The target is the retinoblastoma-associated protein N-terminal domain-containing protein from unclassified Rotaria.

Target sequence: MSNNNDENESIEMLYSKLCLDLNMDVETKLDAWRSYEHIRKHYVLEGDQLHWLAVSLYISCRKCLYITTTTTTNDNNPISISRLLKSSNNLELIVFFDKLHKWEDMANLPDSIRSKIDQVEHAFNISSIIFEKYTKNIY

Starting binder, a 94-residue minibinder: SRQEVEEEMFGLDAAIDVLEAVSEVIKERVEDGEIKEIFQEVLERLKGLRKLLYKAIRRYRRLRGRVDPEIERLLEEVKREKEEAEREMIEKLG

Computed backbone of the complex, before any changes:
């Protein structure tokens, strides 16, 4: 078992590097970290923490973009899953999807984020079937 | 309502993003040229859907959160086209 203080410092450094590599704005970086800390207080987040942080960042980027703001003046797109995967060799597509799905359950997300979970789950189910077929993971 | 529209935008954005990410990974890993071409076509279609969706999102932001008929029309078109793309993926690749 790692020391909580040492592990927190290591996780925070990994997160800072991820945000730097993605050129994330300060507002999104802070929101995603706060969300991660909030969930971590109420749930045991199993597995690699970098994936959990990537999920939190993905969601926060979209919260900050879609909710009306008086200062949004450009058409910058939020980070995509593909850009996340390319930003770190340690991020894997299937692990990211698994954590995203679990995050939606654990966070009891506000109605503004939970709605249309059926659309996301449908896309994920299709993608999983096709991915398993072409990666030769025979079941 | 505004909340419902933002939820729709997130759902469509995330769904398209999932399909795109998986298609890119599979395309890079598959050796069969014919299958690669099918995934390339899927990716081009998803790129078009993303452009259309972000047209709706940018308009929504310009209107400061007001939802007009053009935004509703764009989102419905994206939803319909996404469902058709998903169906085609299953038929050709599933």
């Amino acid at each position: 078992m790692s020391n909580n203080n040492d592990e927190n410092e290591s996780i925070e450094m990994l997160y800072s590097k991820l945000c730097l590599d993605l050129n994330m704005d300060v507002e999104t970086k802070l929101d995603a970290w706060r969300s991660y800390e909030h969930i971590r207080k109420h749930y045991v987040l199993e597995g690699d923490q970098l994936h959990w942080l990537a999920v939190s960042l993905y969601i926060s980027c979209r919260k900050c973009l879609y909710i009306t703001t008086t200062t949004t003046t450009n058409d910058n797109n939020p980070i995509s899953i593909s850009r996340l995967l390319k930003s770190s060799n340690n991020l894997e597509l299937i692990v990211f999807f698994d954590k995203l799905h679990k995050w939606e359950d654990m966070a009891n997300l506000p109605d503004s984020i939970r709605s249309k979970i059926d659309q996301v789950e449908h896309a994920f189910n299709i993608s999983s079937i096709i991915f398993e077929k072409y990666t030769k993971n025979i079941y | 309502s505004r909340q419902e529209v933002e939820e729709e935008m997130f759902g469509l954005d995330a769904a398209i993003d999932v399909l795109e990410a998986v298609s890119e990974v599979i395309k890079e890993r598959v050796e069969d040229g014919e299958i690669k071409e099918i995934f390339q076509e899927v990716l081009e279609r998803l790129k078009g859907l993303r452009k259309l969706l972000y047209k709706a999102i940018r308009r929504y932001r310009r209107l400061r959160g007001r939802v007009d008929p053009e935004i509703e029309r764009l989102l419905e078109e994206v939803k319909r086209e996404k469902e058709e793309a998903e169906r085609e993926m299953i038929e050709k690749l599933g």

Every structure and every effect on binding described here is computed; nothing has been measured in a laboratory.

## Step 1: V22A/Y54R

The first step makes two mutations in the starting binder. V22, on helix 1, touches the target's L93, S127 and F131, and V22A trims it to a smaller nonpolar side chain. Y54, on helix 2, rests against the target's N77 and P78, and Y54R replaces its aromatic ring with a positively charged chain.

Together the mutations are predicted to be neutral, so the starting design remains the current lead. A22 keeps only the contact with S127, while R54 ends up near the target's R62, which carries the same charge. Both changes look unfavorable on paper, and the contacts do not explain why the prediction shows no clear cost.

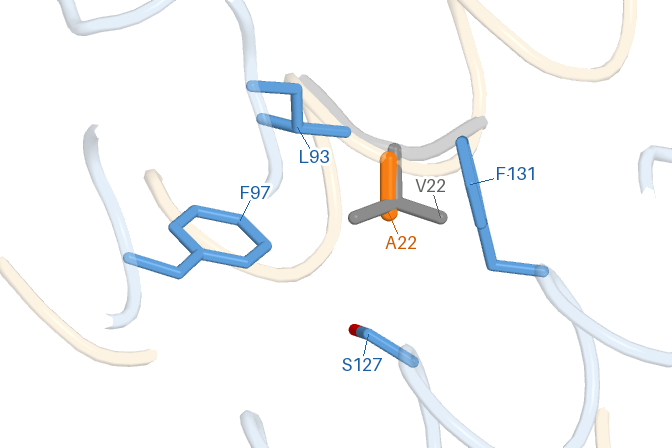
V22A, with the old side chain in gray, the new one in orange, and the target's L93, F97, S127 and F131 in blue. These views use one predicted model apiece and draw its polar contacts as dashes; the text follows the consensus of the predictions, so the two can differ.

## Step 2: E6Q/V18N

Both mutations fall on helix 1. E6 lies against the target's Y66, and E6Q removes its negative charge while nearly keeping its size. V18 sits among the target's F97, A123 and F124, and V18N puts a polar amide in place of a nonpolar side chain.

The pair is predicted to impair binding, and neither mutation is kept. Q6 still touches Y66. N18 gains hydrogen bonds to S127 and to the backbone of A123, but loses its contact with F124. A likely reason is that a polar side chain suits these largely nonpolar surroundings less well than valine, even with new hydrogen bonds. The step does not separate this from any effect of E6Q.

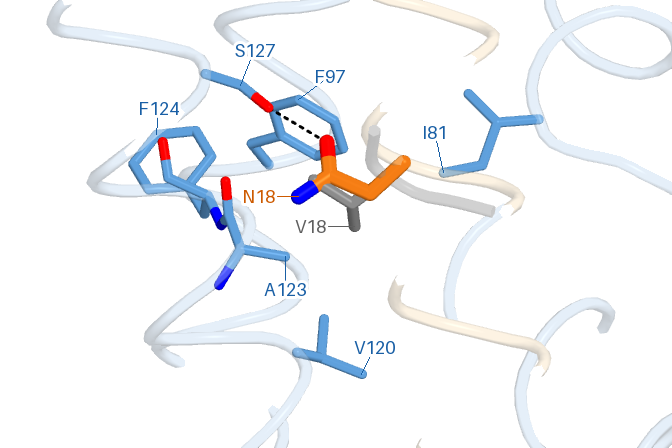
V18N beside the target's I81, F97, V120, A123, F124 and S127.

## Step 3: R29N

R29 is near the end of helix 1, where it makes only slight contact with the target's F131 and T135. R29N swaps a long, positively charged side chain for a short, neutral, polar one.

Predicted affinity stays about level, and the current lead is unchanged. N29 now touches the target's I138, and the whole binder settles a little differently. In the new position D13 loses its salt bridge with R62, E8 loses K116 and L19 loses A123, while F10 gains K116. The contacts offer no clear account of why these shifts leave the prediction flat.

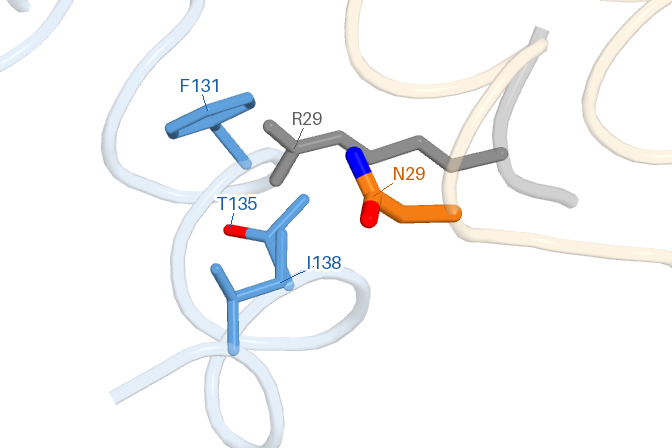
R29N beside the target's F131, T135 and I138.

## Step 4: A14L/F39Y

A14, on helix 1, makes only slight contact with the target's Y58 and V120. A14L gives it a much larger nonpolar side chain. F39, on helix 2, lies against the target's I130 and Y134, and F39Y adds a hydroxyl group to its ring.

This design comes out ahead in the prediction and becomes the current lead, carrying both mutations. L14 reaches Y58, L100, I117 and V120, whereas Y39 has no lasting contact with the target in this model. The larger nonpolar side chain at position 14 probably helps by covering more of a mainly nonpolar patch. Because the mutations arrive together, the share owed to each is unknown.

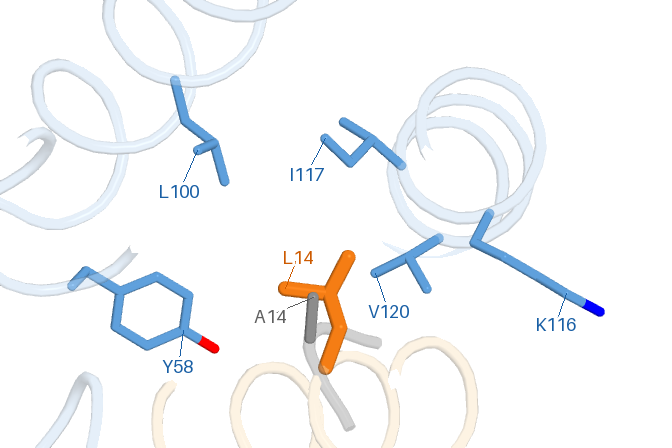
A14L beside the target's Y58, L100, K116, I117 and V120.

## Step 5: D17S/L93Q

D17, in the middle of helix 1, is heavily engaged: it forms a salt bridge with the target's R62, hydrogen-bonds to Y58, and also touches S80 and I81. D17S leaves a short, uncharged side chain. L93, near the end of helix 3, contacts the target's S127 and I130, and L93Q makes it polar.

Predicted affinity falls by a large margin, and the current lead stands. The model no longer places the binder on the target reliably, so there are no new contacts to interpret. Serine cannot supply the negative charge that pairs with R62, which probably contributes to the loss. L93Q may contribute too, and this step cannot divide the blame.

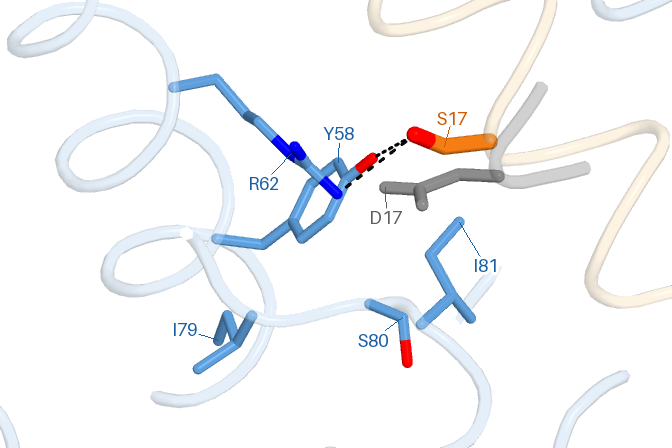
D17S beside the target's Y58, R62, I79, S80 and I81.

## Step 6: E6Y

E6 returns, this time alone. In the current lead it still lies against the target's Y66, and E6Y exchanges its acidic side chain for a large aromatic one.

The mutation is predicted to be neutral and is not carried forward. Y6 keeps Y66 and adds the neighboring I67. The ring gains some contact but gives up a negative charge, and those effects may offset each other. The contacts alone do not settle it.

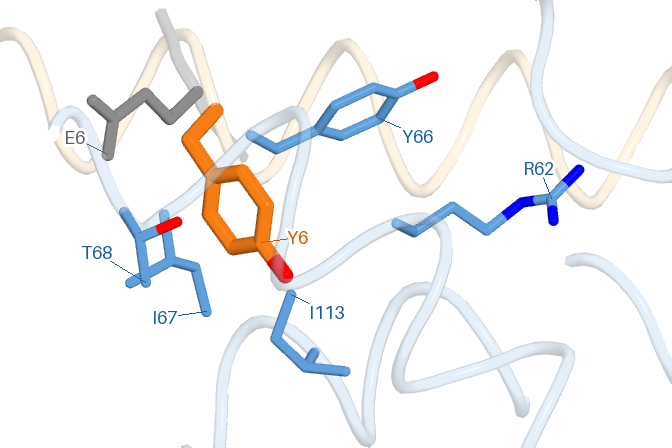
E6Y beside the target's R62, Y66, I67, T68 and I113.

## Step 7: D17L

Here D17 is changed by itself. Its partners are as before: the salt bridge with R62, the hydrogen bond to Y58, and contacts with S80 and I81. D17L replaces the acid with a nonpolar side chain of somewhat larger size.

The mutation is predicted to be strongly deleterious, and the current lead keeps D17. Again the model finds no dependable placement for the complex. With no second mutation involved, the large predicted loss belongs to this position. Leucine and serine differ in size and polarity, but both lack aspartate's negative charge, so losing the charge partner of R62 is the likeliest common cause.

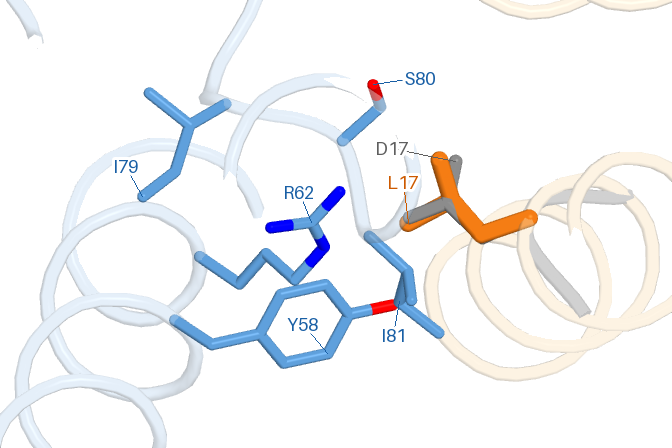
D17L, with the variant laid onto the earlier design's pose, beside the target's Y58, R62, I79, S80 and I81.

## Step 8: L14A/E72L

L14 touches the target's Y58, L100, I117 and V120 in the current lead, and L14A returns it to the small side chain of the starting binder. E72, on helix 3, has no lasting contact with the target, and E72L makes it nonpolar.

The double mutant comes out behind in the prediction, so L14 and E72 both stay. A14 retains only V120, and L72 touches the target no more than E72 did. The smaller side chain at position 14 probably leaves nonpolar target surface less well covered. That agrees with step 4, although E72L could have an effect that contacts do not reveal.

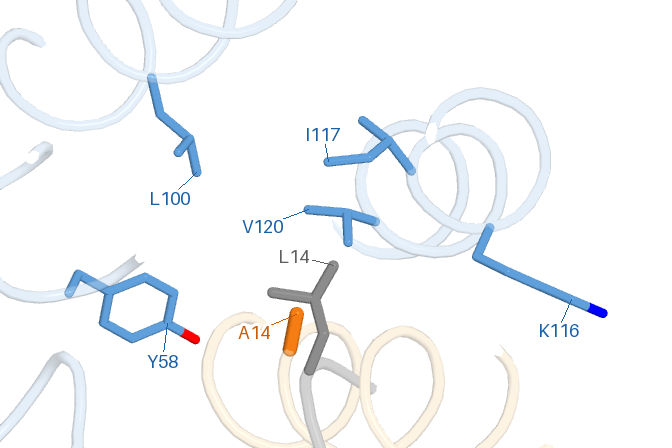
L14A beside the target's Y58, L100, K116, I117 and V120.

## Step 9: D13E

D13, one turn of helix 1 before D17, forms a salt bridge with the target's R62 and a hydrogen bond to Y66. D13E preserves the negative charge but lengthens the side chain.

Binding is predicted to weaken, and D13 is retained. E13 makes only slight contact with R62, and its hydrogen bond to Y66 is gone. The binder also shifts: V18 loses F124 and E24 loses its hydrogen bond to S82. The longer acid probably fits this spot less well, which suggests that here size matters as well as charge.

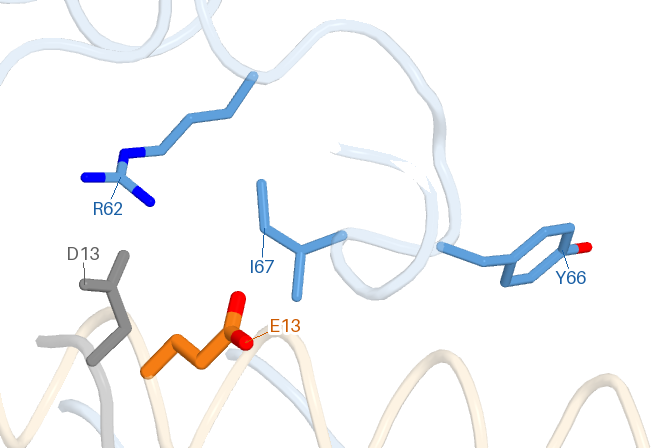
D13E beside the target's R62, Y66 and I67.

## Step 10: I57L/R61E

These mutations sit one turn apart on helix 2. I57 touches the target's L65, and I57L changes the shape of the side chain while keeping it nonpolar. R61 also touches L65 and hydrogen-bonds to the backbone of C64 and L65; R61E reverses its charge.

Predicted affinity falls, and neither mutation enters the current lead. L57 has no lasting contact with the target, and E61 only grazes T71. The likely reason is the loss of R61's hydrogen bonds along with both residues' contacts with L65. How much each mutation costs is not resolved.

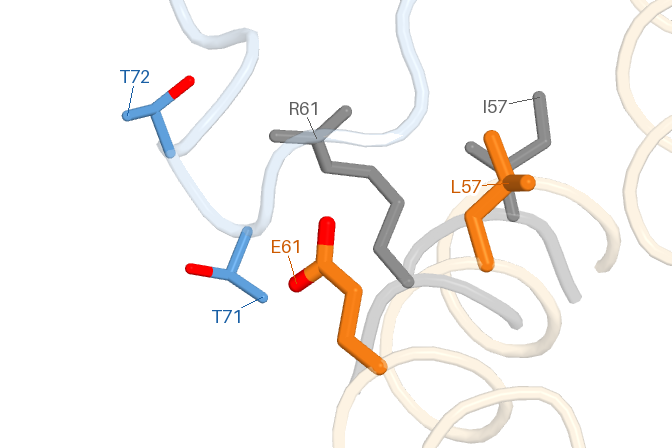
R61E and I57L, with the old binder laid onto the new pose, beside the target's T71 and T72.

## Step 11: I57W

Position 57 is now changed alone. I57 touches only L65 on the target, and I57W brings in a much larger aromatic side chain.

The mutation is predicted to be beneficial, and W57 joins L14 and Y39 in the current lead. W57 keeps L65 and adds Y66. R61 loses its contact with L65 and A21 loses L93, but these losses do not cancel the predicted gain. The broad, mostly nonpolar ring system probably helps by covering more of the surface around L65 and Y66.

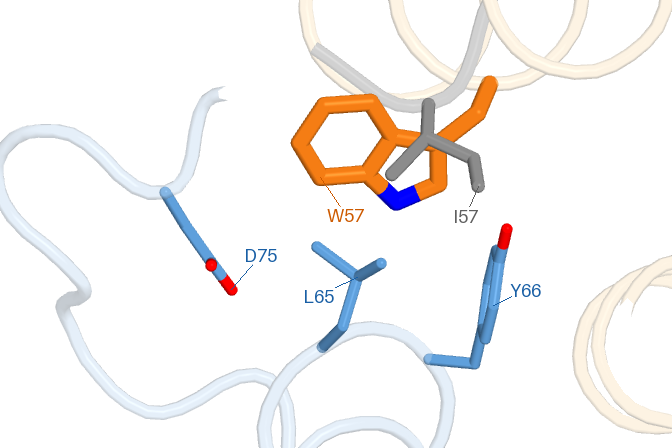
I57W beside the target's L65, Y66 and D75.

## Step 12: E7R/L53M

E7, near the start of helix 1, hydrogen-bonds to the target's S112 and also touches I113. E7R reverses its charge. L53, on helix 2, makes slight contact with the target's Y66, and L53M substitutes a more flexible nonpolar side chain.

The pair is predicted to impair binding, and the current lead is unchanged. R7 keeps the hydrogen bond to S112 but loses I113, while M53 touches Y66 as lightly as L53 did. One plausible reason is that a positive charge is less welcome near the target's K116. The effect of L53M is not isolated.

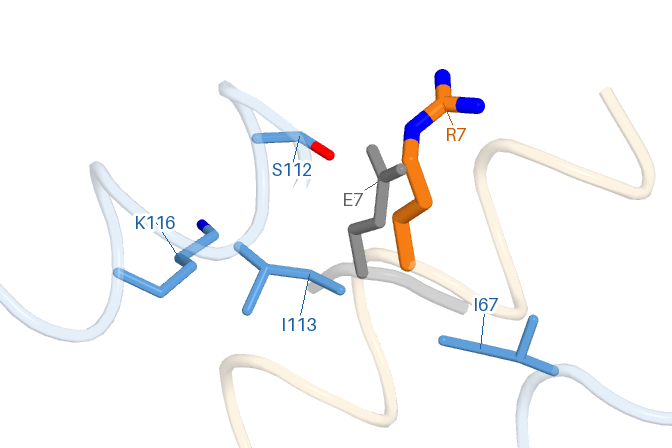
E7R beside the target's I67, S112, I113 and K116.

## Step 13: R50D/Y54E

Both mutations are on helix 2. R50 lies near the target's R62, two like charges facing each other, and R50D reverses the binder's charge. Y54 rests against P78, and Y54E trades its ring for an acid.

The design comes out behind in the prediction, and both original residues remain. Neither D50 nor E54 makes lasting contact with the target, so the hoped-for-looking pairing of D50 with R62 does not appear in the model. Losing the aromatic contact with P78 may account for part of the decline, but the two effects cannot be separated.

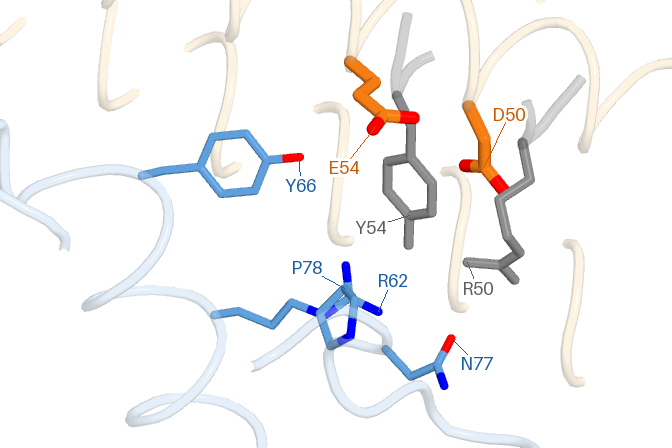
Y54E and R50D beside the target's R62, Y66, N77 and P78.

## Step 14: I26V/E86D

I26, toward the end of helix 1, touches the target's I130, and I26V makes it slightly smaller but still nonpolar. E86, on helix 3, makes slight contact with A123, and E86D shortens the acid.

Together they are predicted to improve binding, and V26 and D86 enter the current lead. V26 touches S127, I130 and F131, more than I26 did, while D86 has only slight contacts with Q119, V120 and A123. Valine's smaller size may suit this crowded nonpolar spot, but the credit remains shared with E86D.

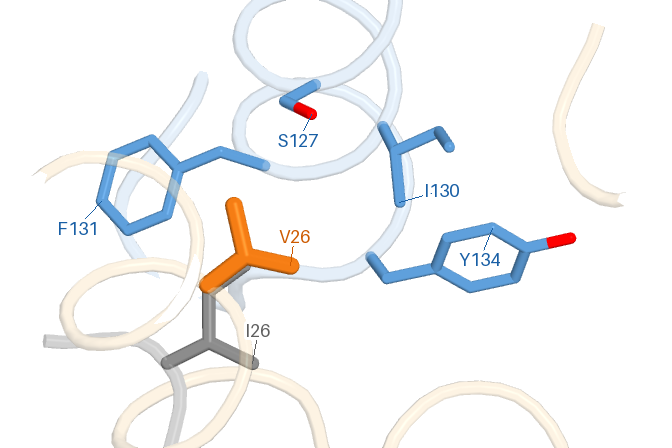
I26V beside the target's S127, I130, F131 and Y134.

## Step 15: Y39F/D86E

Y39 hydrogen-bonds to the target's S127 in the current lead, and Y39F removes the hydroxyl group. D86 makes its slight contacts with Q119, V120 and A123, and D86E restores the starting residue.

Predicted affinity falls, so Y39 and D86 stay for now. F39 turns to I130 and Y134, and E86 touches I126. Phenylalanine's ring cannot make the side-chain hydrogen bond to S127, a likely reason for the decline, though D86E changes at the same time.

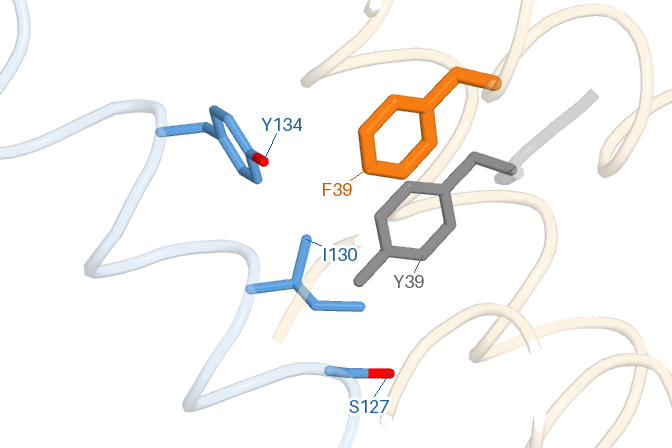
Y39F beside the target's S127, I130 and Y134.

## Step 16: L14I/D86E

L14 now touches the target's Y58, R62 and I117, and L14I rearranges its branching without changing its size. D86E is tried again, starting from the same slight contacts with Q119, V120 and A123.

This combination is predicted to be beneficial and becomes the current lead, with I14 and E86 in place. I14 touches the same three target residues as L14, and E86 rests against V120. Elsewhere V22 gains F131 and A15 loses V120. These contacts do not clearly explain the gain or show which mutation brings it.

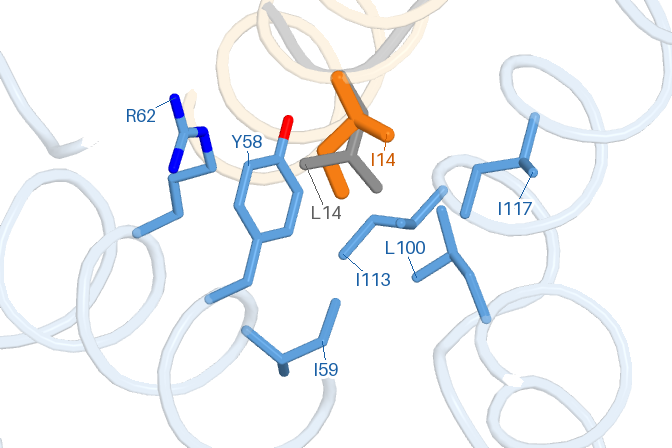
L14I beside the target's Y58, I59, R62, L100, I113 and I117.

The overall best is the design from step 16. It differs from the starting binder by A14I, I26V, F39Y and I57W, with E86 back to its original identity, and its predicted affinity is far better than the start's.

Final binder: SRQEVEEEMFGLDIAIDVLEAVSEVVKERVEDGEIKEIYQEVLERLKGLRKLLYKAWRRYRRLRGRVDPEIERLLEEVKREKEEAEREMIEKLG

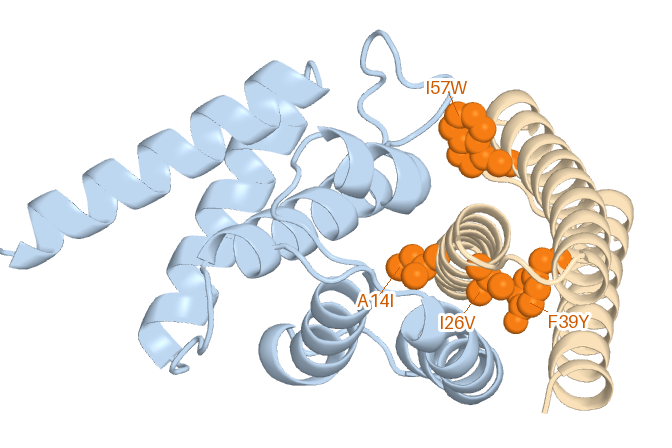
The whole final complex, with the target in pale blue, the binder in pale orange, and the side chains that differ from the start shown as orange spheres.

## What this target wants from a binder

The predictions favor a binder whose first helix carries most of the interface, with helices 2 and 3 adding support. The clearest demand is for aspartate at position 17, facing the target's R62 and Y58. Losing its charge is predicted to be severely damaging, and D17L shows this without a second mutation. Aspartate is also favored at position 13, where even glutamate is predicted to be worse.

Around these acids, the target favors nonpolar side chains. Position 14 does best with a branched one: leucine and isoleucine each appear in improved designs, and a return to alanine appears in a weaker one, though always alongside another mutation. Valine at 18 appears preferable to asparagine against F97, A123 and F124, and valine at 26 suits the area around S127 and F131; both lessons come from paired mutations.

On helix 2, tryptophan at 57 is favored against L65 and Y66, and this mutation was tested alone. Tyrosine at 39 seems useful for its hydrogen bond to S127, with less certainty.

Some positions look tolerant: E6Y and R29N are each predicted to be neutral. Position 86 teaches little, since aspartate and glutamate each arrive in an improved design.

The predictions advise against removing the acids that face R62, placing polar groups among the nonpolar contacts of helix 1, or reversing charge at positions 7 and 61, though the last two were tested only in pairs. They also caution against assuming that an acid near R62 will pair with it: D50 does not.